A tyrosine on a loop of GroES, the bacterial co-chaperonin that helps GroEL fold proteins, is met by both variable domains of the antibody Fv explored here. Every structure and binding effect below is computed rather than measured, and any of them may be mistaken.

The GroES target: MNLRPLHDRVIVKRLENETKTASGIVIPENAAEKPDQGEVLAVGPGKKNDKGEVIALNVKVGDRVLFGKYSGQTVKVHGDELLVMKEDDLFAVVEK

The starting Fv: VH: QITLKESGPTLVKPTQTLTLTCTVSGFSLTSYEIHWIRQPPGKALEWLGVILLSGDTKYNAAFMSRLTITKDNSKNQVVLTMNNMDPVDTATYYCARGDLGTSVLDYWGQGTLVTVSS VL: DIQMTQSPSSLSASVGDRVTITCKASQDIGDALAWYQQKPGKAPKLLIYDASTRFTGVPDRFSGSGYGTDFTFTISSLQPEDIATYFCQQKEELPETFGQGTKLEIK

This is the structural model for those sequences.
Amino acid sequence: MNLRPLHDRVIVKRLENETKTASGIVIPENAAEKPDQGEVLAVGPGKKNDKGEVIALNVKVGDRVLFGKYSGQTVKVHGDELLVMKEDDLFAVVEK
Amino acid sequence: QITLKESGPTLVKPTQTLTLTCTVSGFSLTSYEIHWIRQPPGKALEWLGVILLSGDTKYNAAFMSRLTITKDNSKNQVVLTMNNMDPVDTATYYCARGDLGTSVLDYWGQGTLVTVSS
Amino acid sequence: DIQMTQSPSSLSASVGDRVTITCKASQDIGDALAWYQQKPGKAPKLLIYDASTRFTGVPDRFSGSGYGTDFTFTISSLQPEDIATYFCQQKEELPETFGQGTKLEIK
């Protein structure tokens, strides 16, 4: 079952950050500042502005996005953990 | 000049509703989380909740039945509302900015002491 | 909830002494640990985050180490202005939780 996000919601699959070992060895002191990352799996149709116009999202399926650790709501779909997030909680798209 | 400042009443009667306003400057509420934390006199800090970039909230389960956090991005204000205050809720209340990358509380307001008594 | 236990609860030291404070988490938190300084009547100030990274403007005498459950905060040479309460905070999961604090005094 796939989720169809409403309004300004986005479905994100969290990606792992591979910067440390379980032993606690820290790659350079500044490396621990990586935000959470995920891949956009679905995007909602958009949110209405004050004039009733639907404003489409600025992210698209396949984008790699950055977000805060506490952002979004986790849901399980067929054993996969996905995040349902508002677009406003995504703060960057990683570009190639 | 990153600043946060809590404002609101310093004395509240039991059962009343507390409303505190955190006014921020030097950054946008669309780019940073705002956390609320309190410190009862002589005791450890207690995390109350956070309001995210989108306006979504996460609350400490111990308080979530009577706690509401809202914000107005254009006014640079975050509002804490706590219902049914009790003398045990006497504490200094802080708002703090949460960095998105590390989720640390890097800048705090000065705090406001709220006393709950008859 | 993750409990944070600090040791000692208070200590007294002379200017120039090396001071060590420990913090233990009730479960593995990786490096998601911050240290704060709180002077009487003032808001907390962030000193160390991610267990070992000094925040901007924090003097080199302050350092942190640890991973998992056992964390250490060190002041290499105590200064008079370092009189404060120091506490740790975990940021691995909500609710965020704090150590009870260590009150530091100068002899």

Numbering runs sequentially along each chain. Antibody residues carry a VH or VL prefix, and unprefixed residues, such as that tyrosine, Tyr70, belong to GroES. Each trial is built on and compared with the best design so far, called the template.

What does an aromatic ring do in place of VH Leu52, a CDR-H2 residue that only grazes Tyr70, Ser71 and Asp89? VH L52F is predicted to be tolerated, with no gain, so the template stays. The ring rests against Tyr70 and Ser71, but neighbouring VH Leu53 loses its packing against Asp89, and the two effects may cancel.

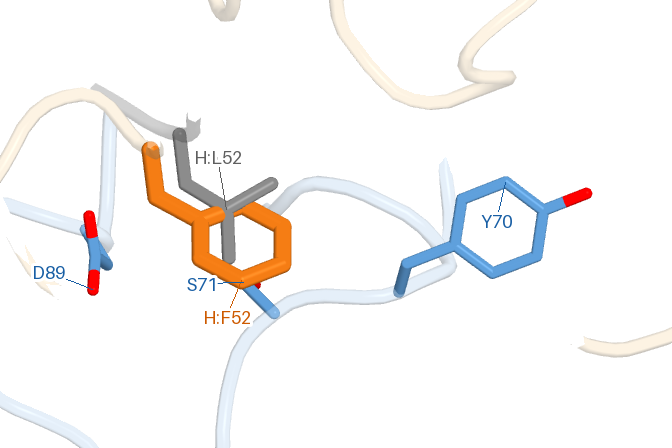
VH L52F with Tyr70, Ser71 and Asp89, showing the old side chain in gray, the new one in orange and the target in blue. Throughout, dashed lines are the polar contacts of just the one model drawn; the text follows the consensus of the predictions, so the two can differ.

Does the same lightly touching leucine position suit a polar amide, through VH L52Q? The substitution is a predicted loss. No reliable bound arrangement emerges, so the reason is a guess: the spot beside Tyr70 may prefer a nonpolar surface.

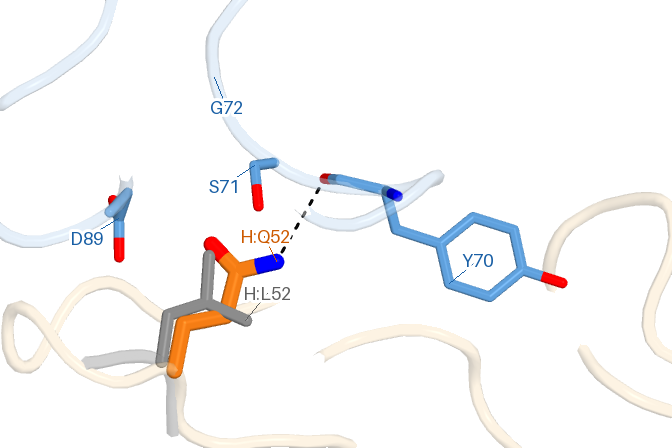
VH L52Q beside Tyr70, Ser71, Gly72 and Asp89.

In CDR-H3, VH Ser103 lies against Tyr70, so what happens when VH S103I enlarges it? This variant underperforms in silico, and its position on GroES is uncertain. Isoleucine branches close to the backbone and may be too bulky for a space that serine fits.

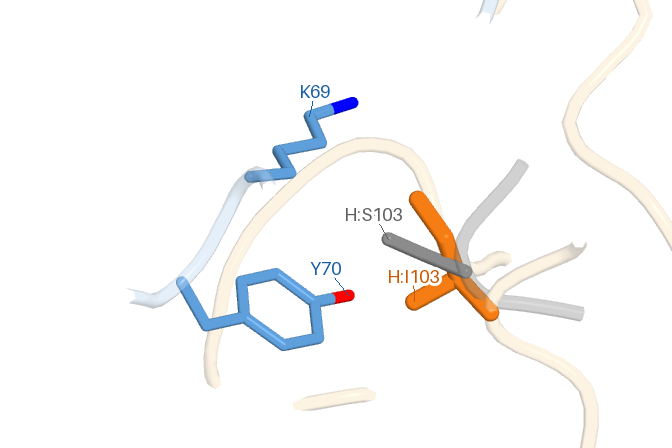
VH S103I near Lys69 and Tyr70.

VH Asp56 leans on Lys86 and forms a salt bridge with it, but also sits near the like-charged Asp89. How does the uncharged VH D56Y fare? It is predicted to destabilize the complex. The new contacts cannot be trusted, but the salt bridge is probably worth more than any relief from repulsion.

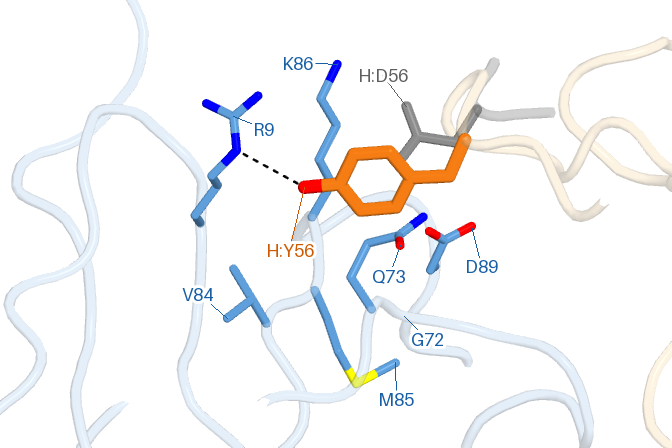
VH D56Y among target residues including Gln73, Lys86 and Asp89.

Does reach matter at VL Asp31, a CDR-L1 residue with no consistent target contact, when VL D31E lengthens it? The prediction is essentially unchanged, and the aspartate stays. The glutamate just brushes Ala32, whose methyl group offers a carboxylate little.

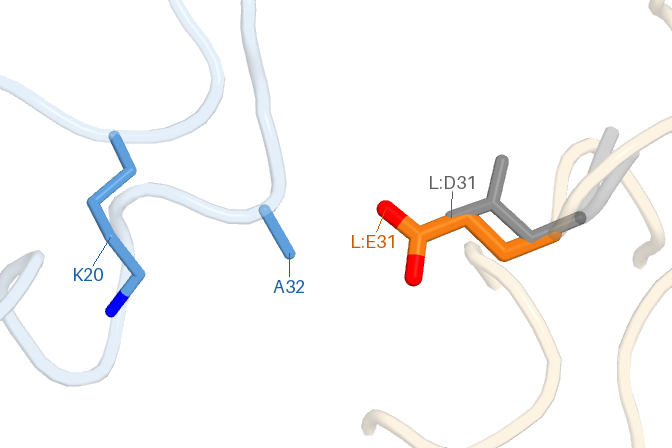
VL D31E with Lys20 and Ala32.

VL Glu92 in CDR-L3 holds Lys69 through a salt bridge and a backbone hydrogen bond. What follows when VL E92R reverses its charge? The substitution is predicted to diminish binding. No dependable structure results, but a positive side chain facing a lysine would likely turn attraction into repulsion.

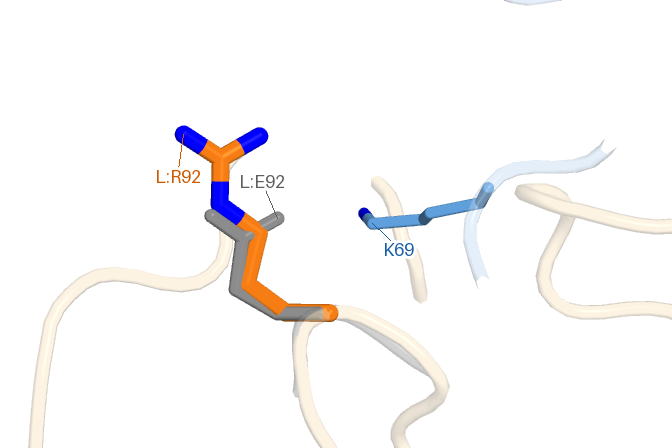
VL E92R, laid onto the template's pose, beside Lys69.

VL Glu96 presses against Tyr70 and hydrogen bonds to it. What is the effect of making it nonpolar with VL E96L? The result is a large predicted gain, and this variant becomes the template. The leucine itself only skims Tyr70, but new packing appears elsewhere: VH Leu52 with Asp89, VH Leu100 with Gly68, and VH Ser103 with Lys69. Burying a carboxylate means stripping away its water, which the hydrogen bond may not have repaid. Removing the charge plausibly lets the surrounding interface settle closer.

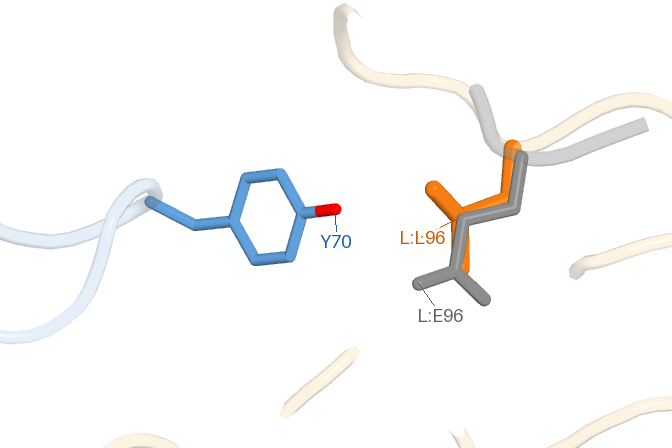
VL E96L next to Tyr70.

What does a larger side chain do at VL Asp50, which has no stable partner on GroES, in the substitution VL D50Y? It is predicted to be neutral and is not kept. The tyrosine lies against Ala32 and Lys34 and hydrogen bonds to the Lys34 backbone. These added contacts do not explain the lack of benefit.

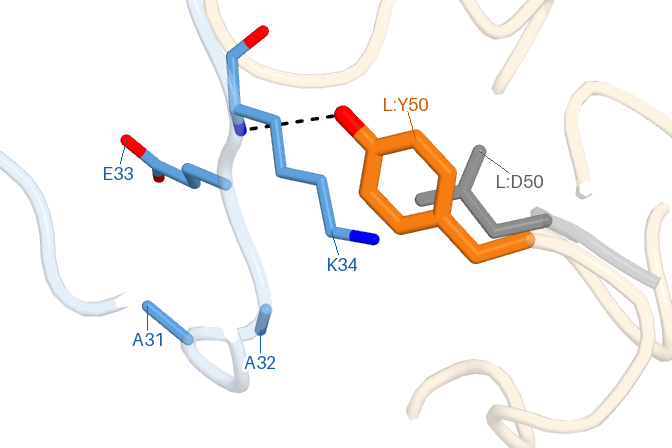
VL D50Y alongside Ala31, Ala32, Glu33 and Lys34.

With VH Leu52 now against Asp89 and VH Ser103 against Lys69 and Tyr70, how do VH L52F and VH S103A behave together? The pair is predicted to be tolerated, leaving the template as it is. The phenylalanine again meets Tyr70 and Ser71, and the alanine keeps the serine's partners, suggesting that the hydroxyl is dispensable. Meanwhile VH Ser54 loses touch with Asp88, and VH Leu100 with Gly68.

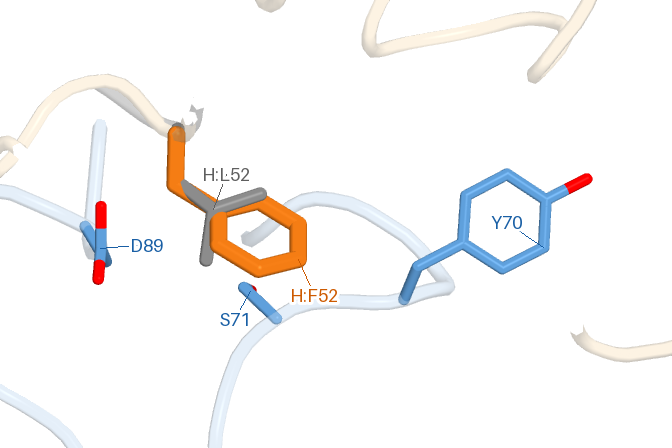
VH L52F, from the paired substitution, with Tyr70, Ser71 and Asp89.

VH Thr102 makes only glancing contact with Ala32 and Glu33, so what comes of the much bigger VH T102W? A large predicted loss follows, with no convincing placement of the Fv. Tryptophan may crowd the target or distort CDR-H3, since a light contact need not mean there is room to spare.

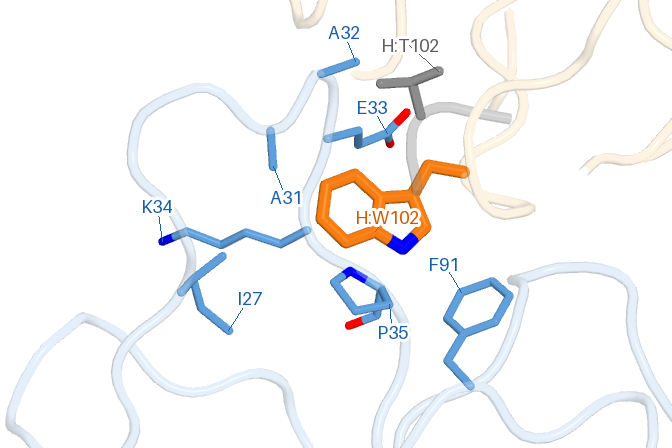
VH T102W amid target residues including Ala32, Glu33, Pro35 and Phe91.

What if VH L52S shrinks the leucine against Asp89 while VH L100M replaces the one against Gly68 and Phe91? Together they are predicted to diminish binding. The serine hydrogen bonds to Asp89, and the methionine retains its predecessor's partners. Lost nonpolar surface at VH position 52 would fit the glutamine result, though this trial cannot separate the two substitutions.

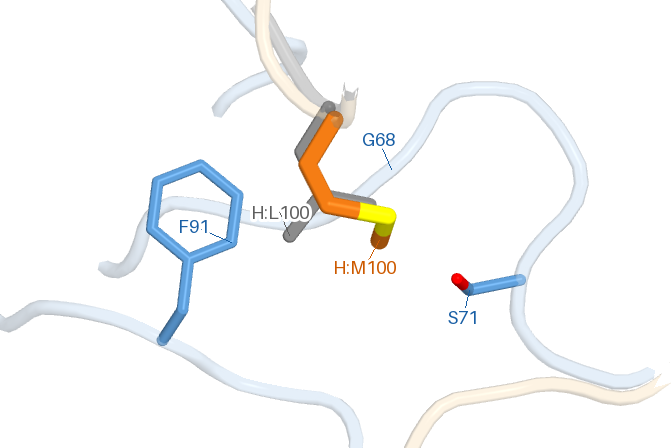
VH L100M with Gly68, Ser71 and Phe91.

How does an aliphatic side chain, from VH D56I, compare with the aspartate that bridges to Lys86? It is predicted to be severely damaging, and the bound geometry is unresolved. Tyrosine and isoleucine differ in shape but both remove the negative charge, which points to the salt bridge as the likely common cause.

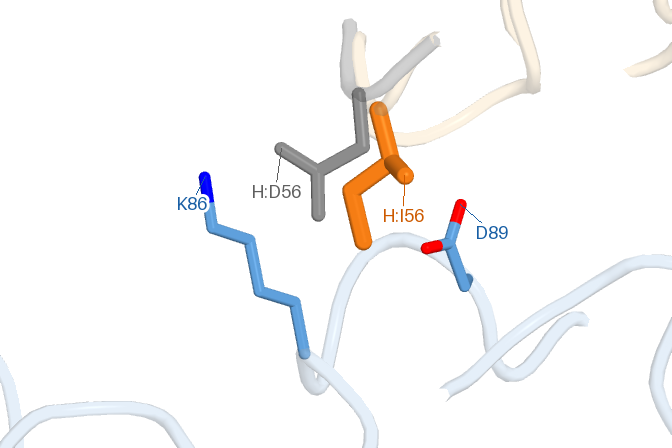
VH D56I, laid onto the template's pose, near Lys86 and Asp89.

Suppose VH L100D puts an acid where leucine meets Gly68 and Phe91, while VL D50A removes an acid with no regular contact. Where does that leave the design? It underperforms badly in silico and yields no credible complex. A charge against the Phe91 ring is the likelier culprit, although neither substitution is tested alone.

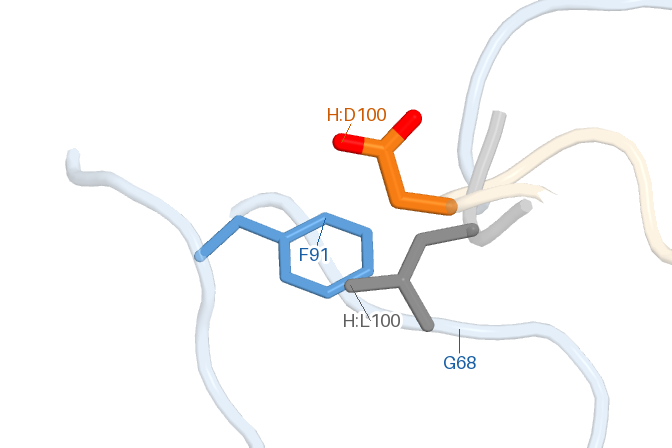
VH L100D beside Gly68 and Phe91.

VH Gly101 lies at the very edge of contact with Glu33, Lys34 and Pro35. What does giving it a side chain with VH G101I do? The substitution is predicted to boost binding and joins VL E96L in the template. The isoleucine nestles against Pro35, while VH Leu100 gives up Gly68. Covering the nonpolar proline ring probably outweighs that loss.

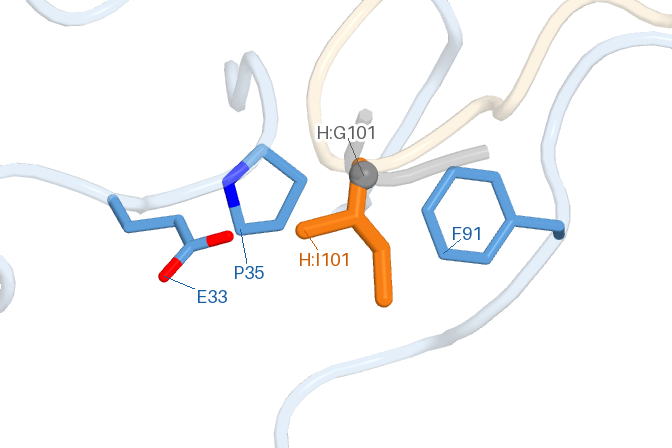
VH G101I with Glu33, Pro35 and Phe91.

What happens when VH L52F, replacing the leucine against Asp89, is combined with VH G98L, at a glycine with no lasting target contact? The pair is predicted to stabilize the complex, and both are carried forward. The phenylalanine contacts Tyr70 and Ser71, and the new leucine also reaches Tyr70, which VH His35 no longer touches. Since VH L52F brought no gain on earlier templates, the leucine may be what matters, but the two could also be cooperating.

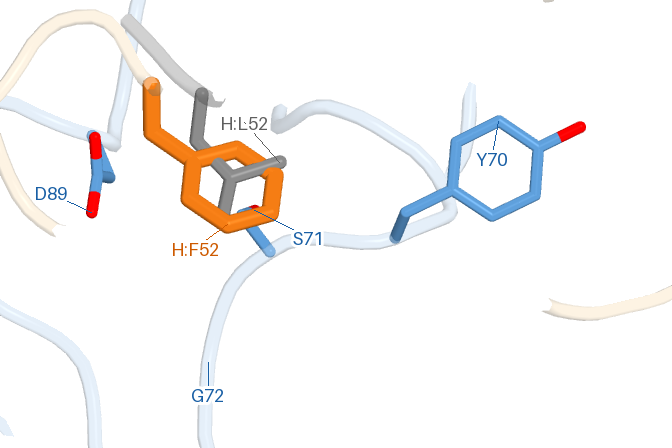
VH L52F among Tyr70, Ser71, Gly72 and Asp89.

How does the design respond to VH L100Y, at the leucine resting on Phe91, together with VL S52T, at a serine without a steady partner? The predicted effect is about nil, and neither is kept. The tyrosine spans Pro35 and Phe91, while the threonine stays uninvolved. VH Leu53 picks up Phe91 and VL Tyr67 picks up Gly24, but VH Ile101 loses Pro35 and VH Ser54 loses Asp88. The packing seems simply to be redistributed.

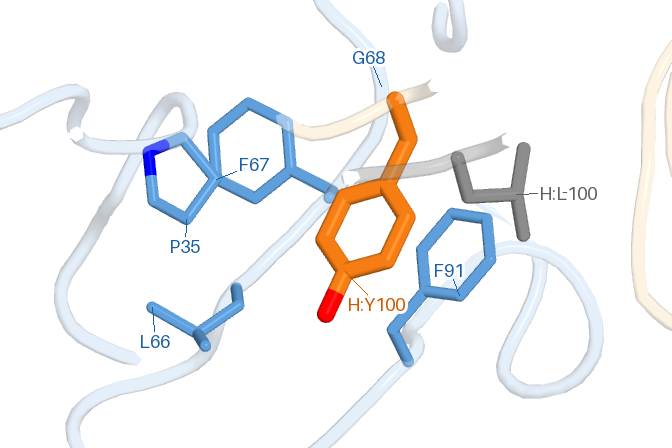
VH L100Y near target residues including Pro35, Gly68 and Phe91.

VH Ser54 touches Lys86 and Asp88 and hydrogen bonds to Asp89, while VH Ser103 adjoins Lys69 and Tyr70. What comes of trimming both with VH S54A and VH S103G? The outcome is a predicted loss. The alanine keeps the backbone hydrogen bond to Asp89 but lacks the side-chain one, and the glycine scarcely reaches Tyr70. VH Asp56 also loses its packing and salt bridge with Lys86. Either substitution could be responsible.

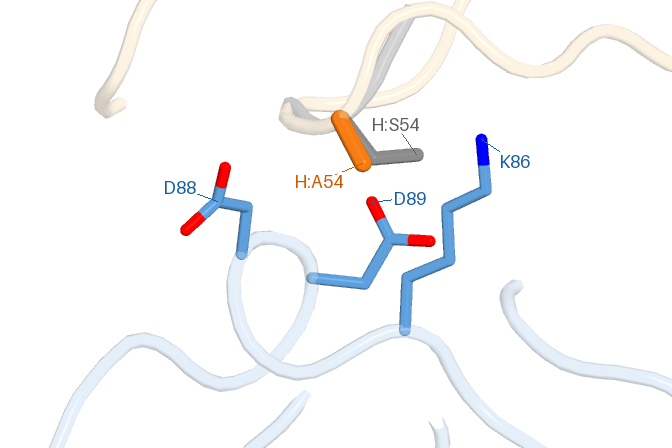
VH S54A with Lys86, Asp88 and Asp89.

VH Phe52 sits against Tyr70 and Ser71, with the acidic Asp89 nearby, so how does a positive charge from VH F52R fit? It is predicted to destabilize the complex strongly. The arginine contacts Ser71 and hydrogen bonds to the Tyr70 backbone, and VH Glu33 gains a hydrogen bond to Ser71. However, no salt bridge to Asp89 forms, and VH Lys58 loses its hydrogen bonds to the backbone of Tyr70 and Gly72. The arginine appears to displace that lysine while also sacrificing nonpolar packing.

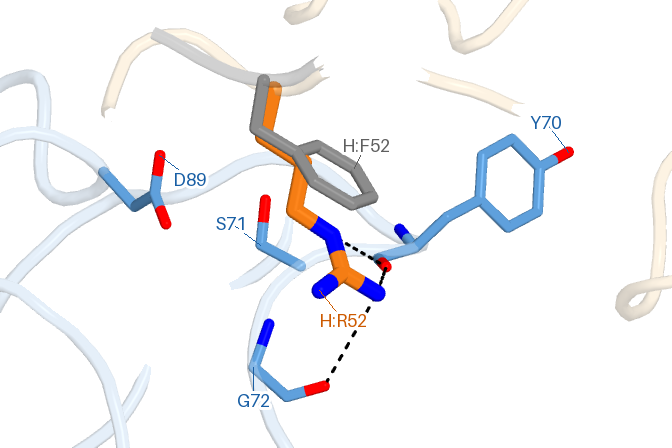
VH F52R beside Tyr70, Ser71, Gly72 and Asp89.

The best design overall carries VL E96L with VH L52F, G98L and G101I. It far outperforms the starting Fv in silico, and its interface is modelled with confidence.

Its sequence: VH: QITLKESGPTLVKPTQTLTLTCTVSGFSLTSYEIHWIRQPPGKALEWLGVIFLSGDTKYNAAFMSRLTITKDNSKNQVVLTMNNMDPVDTATYYCARLDLITSVLDYWGQGTLVTVSS VL: DIQMTQSPSSLSASVGDRVTITCKASQDIGDALAWYQQKPGKAPKLLIYDASTRFTGVPDRFSGSGYGTDFTFTISSLQPEDIATYFCQQKEELPLTFGQGTKLEIK

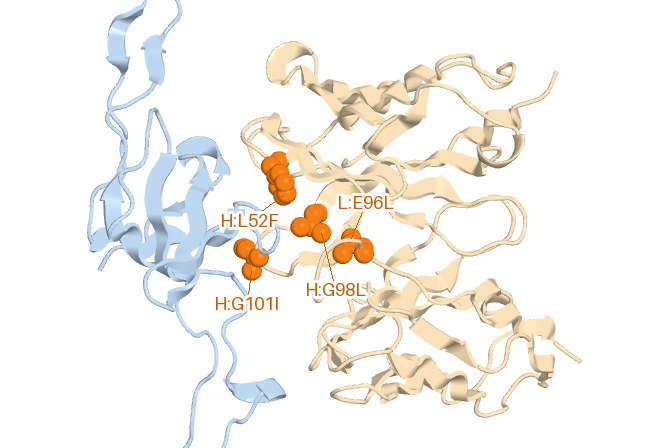
The whole final complex, with GroES in pale blue, the Fv in pale orange and the side chains that differ from the start as orange spheres.

Against this face of GroES, the predictions favor a largely nonpolar enclosure for Tyr70. In the final design it comes from VH Phe52, VH Leu98, VL Leu94 and VL Leu96, with a small residue at VH position 103, where serine or alanine fits. They also favor hydrophobic cover for a second patch, where VH Leu100 meets Phe91 and VH Ile101 meets both Pro35 and Phe91.

Around these patches, the preferred partners are polar. Acids at VH position 56 and VL position 92 pair with Lys86 and Lys69, respectively. The hydroxyl of VH Ser54 engages Asp89, supported by backbone hydrogen bonds involving VH Leu53 and VH Ser54, and VH Lys58 holds the backbone of Tyr70 and Gly72.

The predictions argue against removing those acids, against charge at VL position 96 and probably VH position 100, against polar residues at VH position 52, and against bulk at VH positions 102 and 103. Extra contacts from VL positions 31 and 50 bring no predicted benefit.